# Substitutions in a minibinder against type III pantothenate kinase

Target sequence: MQRGPPLNFMMEKALARLLGKPPMVVGPGVRTGLNIRLAVQSQVGADIVADAVAALEKFEPPIVTIDMGTATTIGVISEGRNYEGGMLLPGVNVSLEALSRRAAQLPAISLQHPKVLIGKTTEDCMRSGIVYGTAGMLDGVIDRIREQFSGRTLSVVATGGNAPVIVKYCRNKIVYDKYLLMDGLWAIYQKNK

Starting binder sequence: DSEKIISTLQKVLILFIEMLKEEGLDDEKSRKEFIVIFSEIFSEVKKIVEENDDPEEIKKQVIRIFISKFRKNPKFEFLAKIFEELQ

Modelled complex:
């Protein structure tokens, strides 16, 4: 029994036929307006570039981007549209899954607002630990990045489905932007039409 | 894999943007409306892919999601018709 083509191939074929041309791909040779200061520029993900382009449309450097999706990706942007680099961490749901899979007596839980800081039940301990721990980690990272910029004010923007729960517990001011990635992809398209 | 997902998203989004431009729907209001709808579609597609192992069932459900979401706004009905041809 023959399987049909993958979903992405089917959609690309159908839409490309209507337009009579292939889609633009974010990568080498596509204008983004960023100066990428990484050792290997070709390994920069399209999501990192799009988040950075969108952030530069909305905020003044220095900027920290926090994309809380399957992974948590932190990016740093300086004056002159310089993408300085970033950090990559497991996403919050990956961390929760790893915790419950590695300890047989721990339940699987969903990401939710903790009721207490200091838990007294297994679920409260897990929820508090992941939410306040992640918020504390982000604050610590932001503070260290601020020191790299001589204590200057950072613009910090977060996106991704898990961000609303986490950023509420951060001590740094973080702007949540649900559509950062999509706005960035649109902006990149406009730069190359 | 996050890079494959973003690469697929980029290709599909860019094709839709070009179709919107050709229809005269690339003004800021239409862009914002489209991004909301497309973000909803993307979220539902990710869930379908995570919940199903059968590529043909995934394809069928994804086509239905695209049709349903684009029909909600008459501006984007022409996009729904493209996916109707794939059923």
């Amino acid at each position: 029994m023959q399987r049909g083509p993958p979903l992405n191939f089917m959609m690309e074929k159908a839409l490309a036929r209507l337009l009579g041309k292939p889609p633009m791909v974010v990568g080498p040779g596509v204008r983004t307006g960023l100066n990428i200061r990484l050792a290997v520029q070709s390994q920069v993900g399209a999501d990192i570039v799009a988040d950075a382009v969108a952030a530069l449309e909305k905020f003044e450097p220095p900027i920290v981007t926090i994309d809380m999706g399957t992974a948590t990706t932190i990016g740093v942007i300086s004056e002159g549209r310089n993408y300085e680099g970033g950090m990559l961490l497991p996403g919050v749901n990956v961390s929760l899954e790893a915790l419950s899979r590695r300890a047989a007596q721990l339940p699987a839980i969903s990401l939710q607002h903790p009721k207490v800081l200091i838990g007294k039940t297994t679920e409260d301990c897990m929820r508090s630990g992941i939410v306040y721990g992640t918020a504390g980690m982000l604050d610590g990272v932001i503070d260290r990045i601020r020191e790299q910029f001589s204590g200057r004010t950072l613009s910090v923007v977060a996106t991704g489905g898990n961000a609303p729960v986490i950023v509420k517990y951060c001590r740094n001011k973080i702007v949540y932007d649900k559509y950062l990635l999509m706005d960035g992809l649109w902006a990149i398209y406009q730069k190359n039409k | 894999d996050s890079e494959k997902i973003i690469s697929t998203l980029q290709k599909v989004l860019i094709l839709f943007i070009e179709m919107l431009k050709e229809e005269g729907l690339d003004d800021e209001k239409s862009r914002k409306e489209f991004i909301v709808i497309f973000s909803e579609i993307f979220s539902e597609v990710k869930k379908i892919v995570e919940e199903n192992d059968d590529p043909e069932e995934i394809k069928k459900q994804v086509i239905r999601i695209f049709i349903s979401k684009f029909r909600k706004n008459p501006k984007f009905e022409f996009l729904a018709k493209i996916f109707e041809e794939l059923q």

Our target comes from an Oscillospiraceae type III pantothenate kinase, and our binder is a helical protein of 87 residues. The site brings together the target's helix from Met10 to Leu19, the loop that follows it, and another helix carrying Met182, Leu185, Trp186 and Tyr189.

Every structure and binding outcome here is predicted by a model rather than measured. In each round we compare one substitution with the working design, the best binder so far.

## Lys11 to Phe

We begin in the binder's first helix, changing Lys11 to Phe. The starting design cannot be placed reliably on the target, so we have no contacts for the lysine. The variant scores below the start, and its placement is also uncertain.

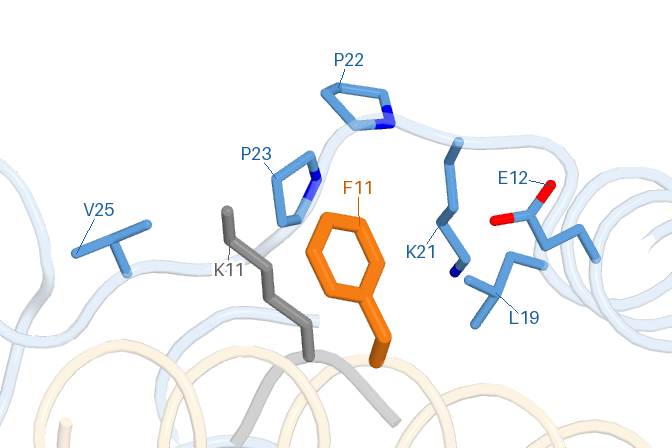
Binder Lys11 (gray) to Phe (orange), with target residues including Glu12, Pro23 and Val25 in blue. Here and below, any dashes link polar atoms that lie close in one sampled model; the text counts only contacts that most of the models share.

## Leu9 to Phe

In the same helix, binder Leu9, with no known partners, becomes Phe. The larger side chain is predicted to be harmless, but the binder still has no settled position, and we keep leucine.

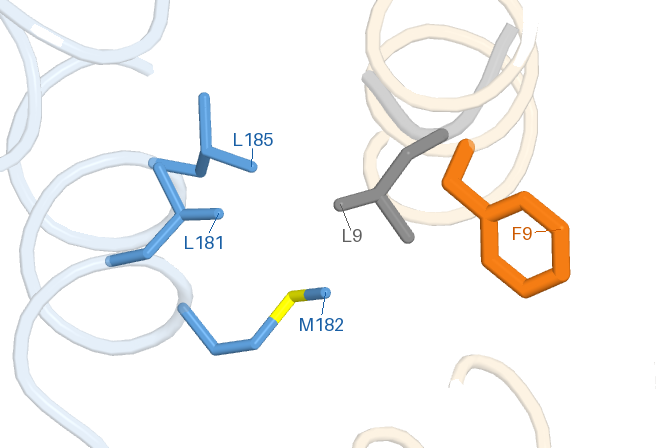
Binder Leu9 to Phe, with target Leu181, Met182 and Leu185.

## Ile17 to Leu

Next, Ile17 in the binder's first helix, its contacts likewise unknown, becomes its isomer Leu. This scores below the working design. Without a trustworthy complex, we cannot say why.

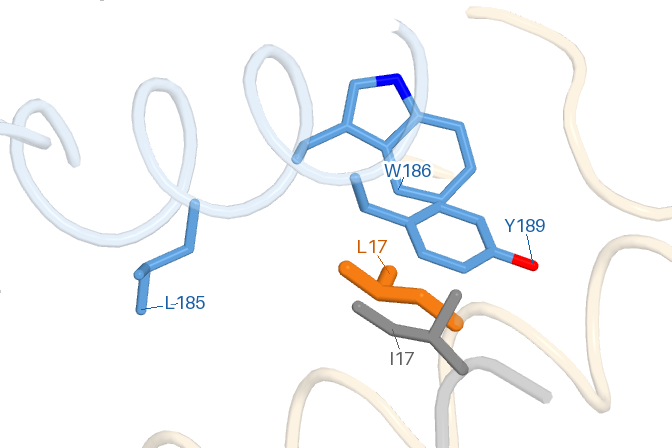
Binder Ile17 to Leu, beside target Leu185, Trp186 and Tyr189.

## Lys59 to Ile

In the binder's third helix, Lys59 to Ile removes a positive charge whose partners we cannot assign. The substitution is predicted to be harmful, and the docking remains unresolved.

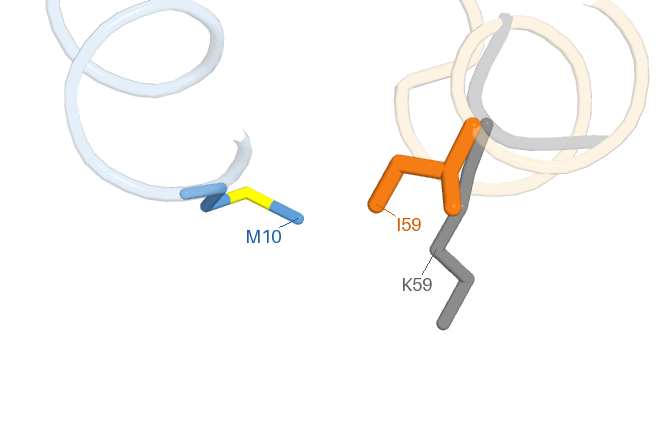
Binder Lys59 to Ile near target Met10, with the old binder superimposed on the new pose.

## Arg31 to Phe

Arg31, in the binder's second helix and also without defined contacts, becomes the aromatic Phe. The result falls below the working design, with no dependable structure to explain it.

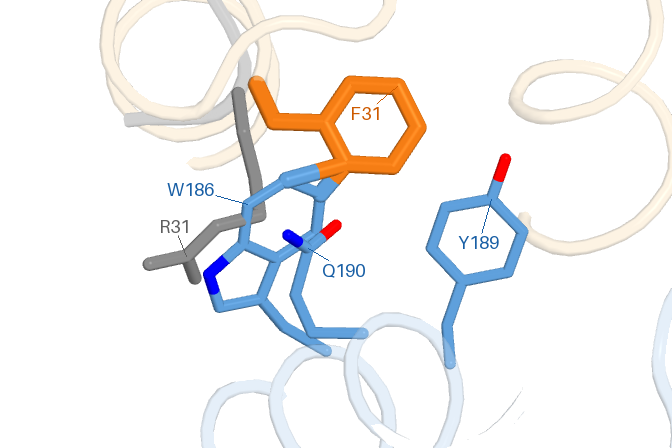
Binder Arg31 to Phe near target Trp186, Tyr189 and Gln190, with the old binder superimposed on the new pose.

## Glu22 to Ala

Back in the binder's first helix, Glu22 to Ala trims an acidic side chain whose partners are unknown. The two designs score about level. Neither docks convincingly, and glutamate stays.

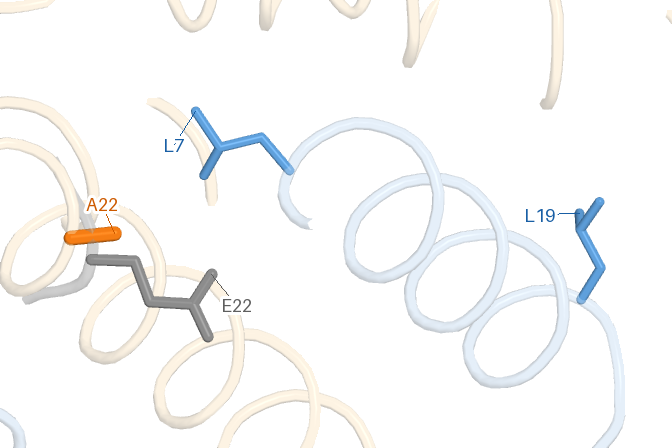
Binder Glu22 to Ala, with target Leu7 and Leu19.

## Ile14 to Phe

Midway along that helix, binder Ile14, again with no assignable contacts, becomes Phe. This scores far above the start and becomes our working design.

We now have a credible complex, in which the ring rests against target Met24, Val26, Leu185 and Tyr189. Those residues come from both the loop and the later helix. The broad ring probably fills the hydrophobic space between them more fully than isoleucine can, anchoring the binder.

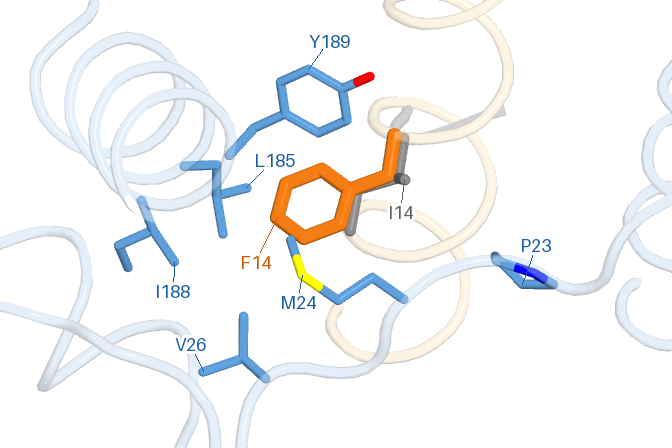
Binder Ile14 to Phe, among target Met24, Val26, Leu185 and Tyr189.

## Ile82 to Pro

With Phe14 in place, we change binder Ile82, a fourth-helix residue touching target Leu18, to Pro. The prediction is that this is harmless, though we do not carry it forward.

Proline still meets target Leu18. Binder Val12 replaces Val62 against target Met11, and binder Lys4 loses a backbone hydrogen bond to target Asn8. Proline usually disrupts helices, but may cost little so near the chain's end.

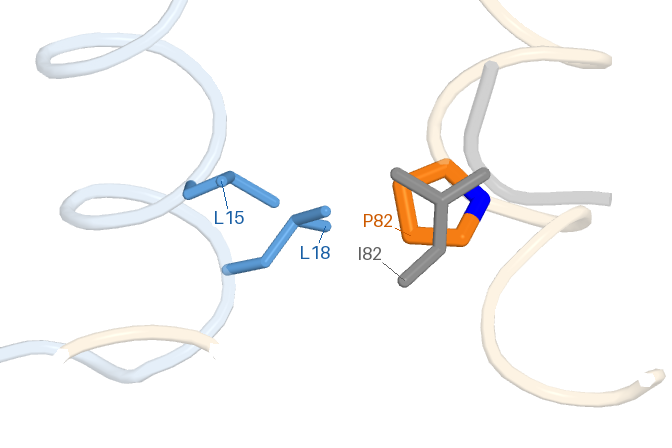
Binder Ile82 to Pro, with target Leu15 and Leu18.

## Leu13 to Val

Binder Leu13, which lies against target Leu185 from the first helix, becomes Val. The variant scores about the same, so leucine stays.

Valine touches target Met182 as well as Leu185. Among other shifts, binder Val12 gains target Met11, while binder Glu18 stops packing against target Tyr189. The gains and losses may simply cancel.

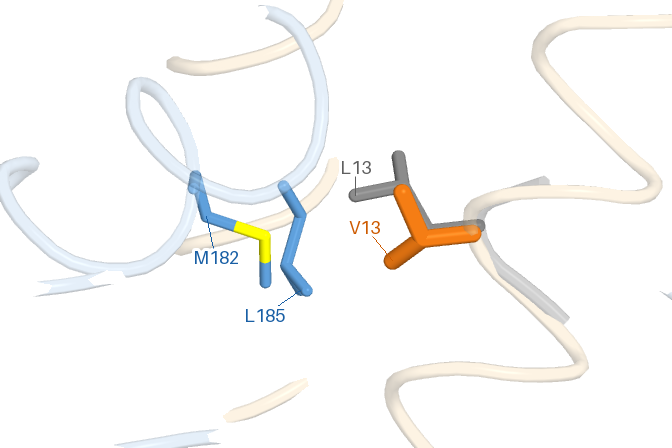
Binder Leu13 to Val, beside target Met182 and Leu185.

## Phe14 to Asp

Now binder Phe14, seated among target Met24, Val26, Leu185 and Tyr189, becomes Asp. This is predicted to be very harmful, and the binder loses its defined placement.

A short, charged side chain would be costly to bury here. Together with the isoleucine comparison, this suggests the position needs both bulk and hydrophobicity.

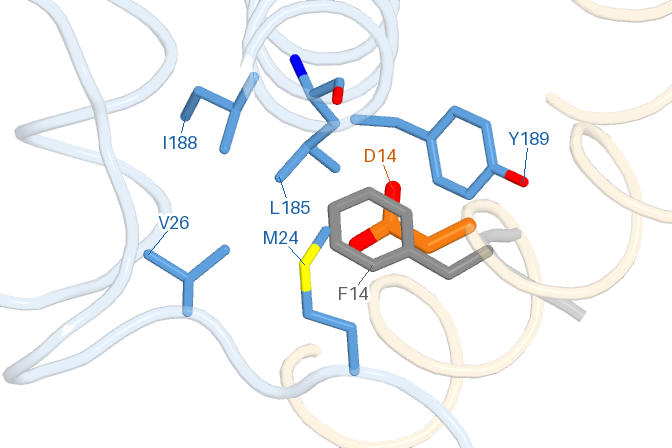
Binder Phe14 to Asp, overlaid on the earlier pose, with target Met24, Val26, Leu185 and Tyr189.

## Phe16 to Trp

Binder Phe16, in the first helix, contacts target Leu15. Changing it to Trp gives a variant that scores far below the working design. No reliable complex remains; perhaps the larger ring crowds the interface or the binder's own core.

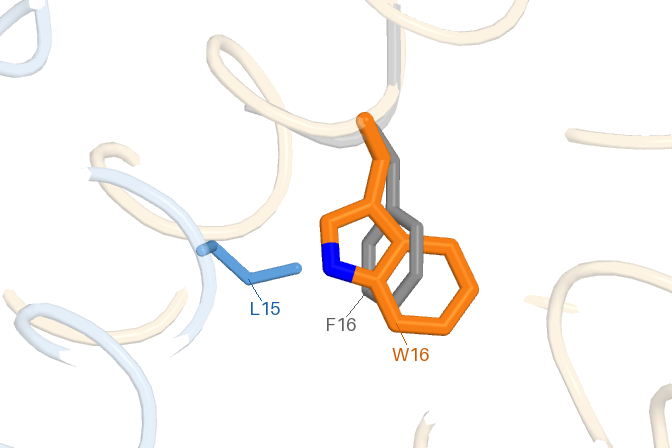
Binder Phe16 to Trp, with target Leu15.

## Ile35 to Phe

From the second helix, binder Ile35 nestles against target Tyr179, Met182, Asp183 and Trp186. Replacing it with Phe is predicted to be strongly harmful. The docking becomes uncertain, possibly because a rigid ring cannot fit the space that isoleucine occupies.

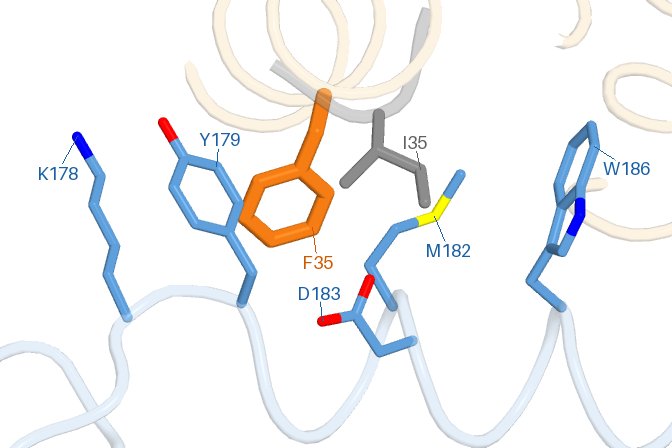
Binder Ile35 to Phe, among target Tyr179, Met182, Asp183 and Trp186.

## Ile17 to Leu, with Phe14 present

We revisit binder Ile17 to Leu, now seeing the isoleucine against target Trp186 and Tyr189. The variant scores far below the working design.

Leucine touches both rings, but binder Leu20 loses target Trp186, and binder Arg31 loses its salt bridge to target Asp183. Since leucine fares worse in both backgrounds, isoleucine's branching probably matters to the surrounding packing.

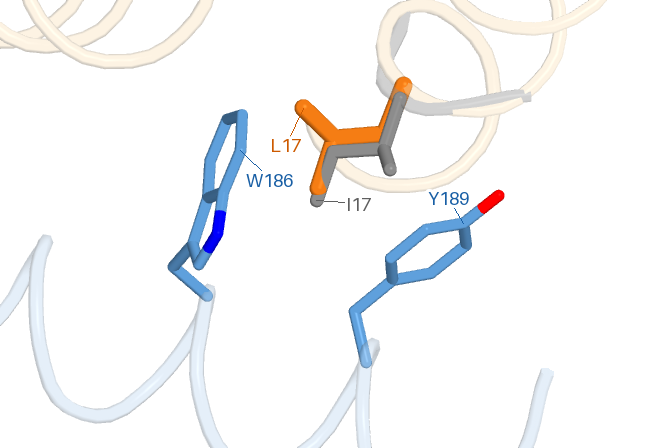
Binder Ile17 to Leu, with target Trp186 and Tyr189.

## Arg31 to Lys

Binder Arg31 pairs with target Asp183 and leans on target Trp186. Substituting Lys keeps the charge and is predicted to be harmless, though arginine stays in the working design.

Lysine retains the tryptophan contact without the salt bridge. That bridge therefore seems dispensable, and its loss alone is unlikely to explain the previous round.

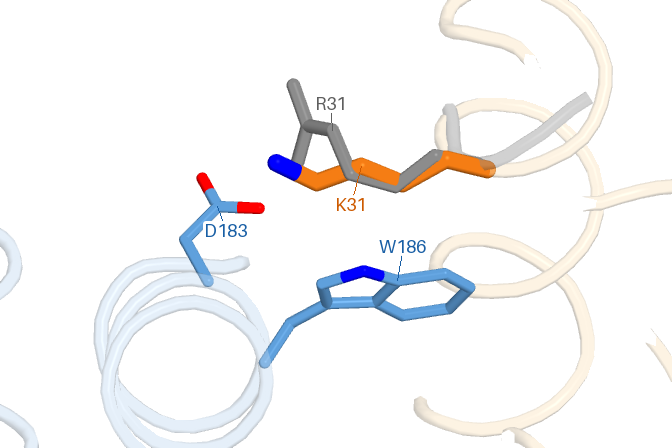
Binder Arg31 to Lys, beside target Asp183 and Trp186.

## Glu18 to Asn

In the first helix, binder Glu18 touches target Leu19, forms a salt bridge with target Lys21 and hydrogen-bonds to target Tyr189. With Asn in its place, the binder scores below the working design.

Asparagine only grazes the tyrosine. It probably lacks the reach and charge to link these parts of the site.

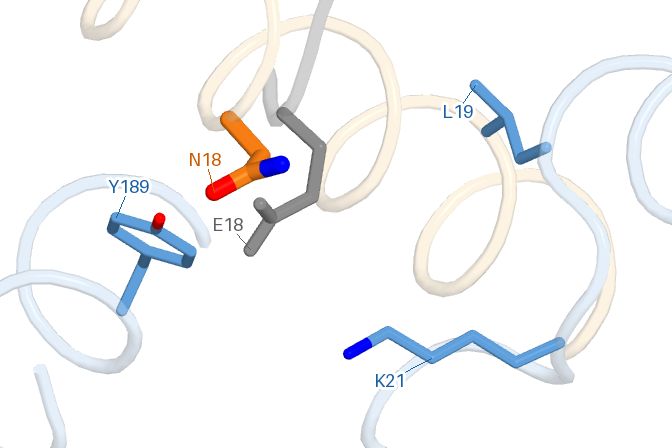
Binder Glu18 to Asn, with target Leu19, Lys21 and Tyr189.

## Ile35 to Asn

We return to binder Ile35, amid target Tyr179, Met182, Asp183 and Trp186, and make it Asn. This scores far below the working design.

Asparagine touches the first two and hydrogen-bonds to the other two, while binder Val36 loses target Tyr179 and binder Arg31 loses its salt bridge. The new bonds apparently do not repay burying a polar group. Recalling phenylalanine, we can infer that both shape and hydrophobicity count here.

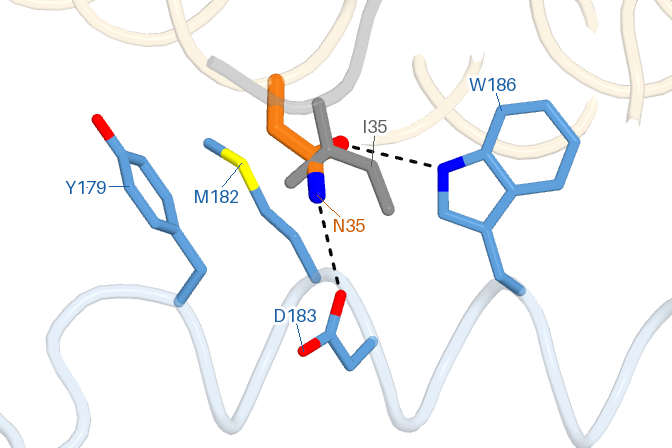
Binder Ile35 to Asn, among target Tyr179, Met182, Asp183 and Trp186.

## Lys59 to Asp

Binder Lys59 rests against target Met10, and changing it to Asp reverses its charge. The substitution is predicted to be helpful, and we carry it forward.

Aspartate just brushes target Asn8 and Met10. Binder Lys4 loses its bond to target Asn8, and binder Lys11 its salt bridge to target Glu12. A close approach of like charges, binder Lys21 and target Lys193, also disappears, but that happens without benefit in Leu13 to Val too.

The contacts do not explain the gain. Isoleucine here scores below the starting design, so negative charge may matter more than removing lysine, although the backgrounds differ.

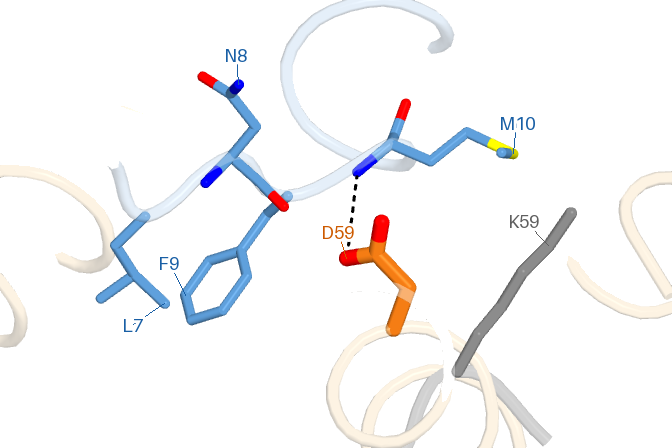
Binder Lys59 to Asp, with target Leu7, Asn8, Phe9 and Met10.

## Ile14 to Phe and Lys59 to Asp together

The best design carries these two substitutions, scores far above the start and has a confidently predicted interface.

Final binder sequence: DSEKIISTLQKVLFLFIEMLKEEGLDDEKSRKEFIVIFSEIFSEVKKIVEENDDPEEIDKQVIRIFISKFRKNPKFEFLAKIFEELQ

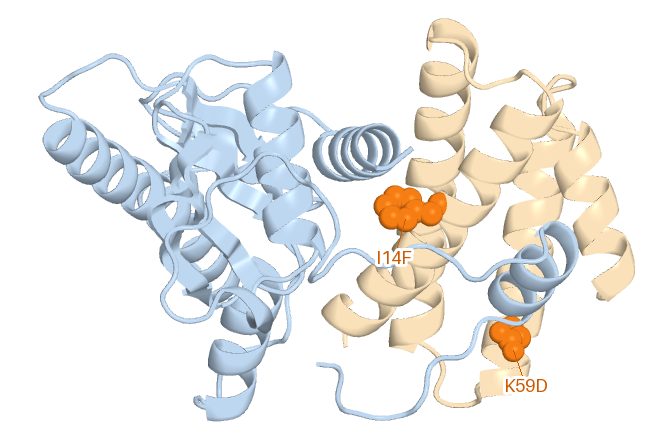
The final complex, with the target pale blue, the binder pale orange, and binder Phe14 and Asp59 as orange spheres.

So what does this target want? The predictions favor a largely hydrophobic face built around the binder's first helix. Phe14 supplies a large ring among target Met24, Val26, Leu185 and Tyr189. Binder Ile17 fits against target Trp186 and Tyr189, and binder Phe16 meets target Leu15. From the second helix, binder Ile35 offers a compact, branched side chain to the patch around target Met182.

Among the binder's polar positions, the predictions favor a long acidic side chain at 18, where glutamate finally pairs with target Lys21 and Lys193, and aspartate at 59. Positions 13, 31 and 82 tolerate Val, Lys and Pro, respectively.

They argue against a small charged residue at binder position 14, tryptophan at 16, leucine at 17, a short neutral amide at 18, and either a ring or an amide at 35. For predicted binding at this site, a hydrophobic side chain also needs a shape that suits its particular patch.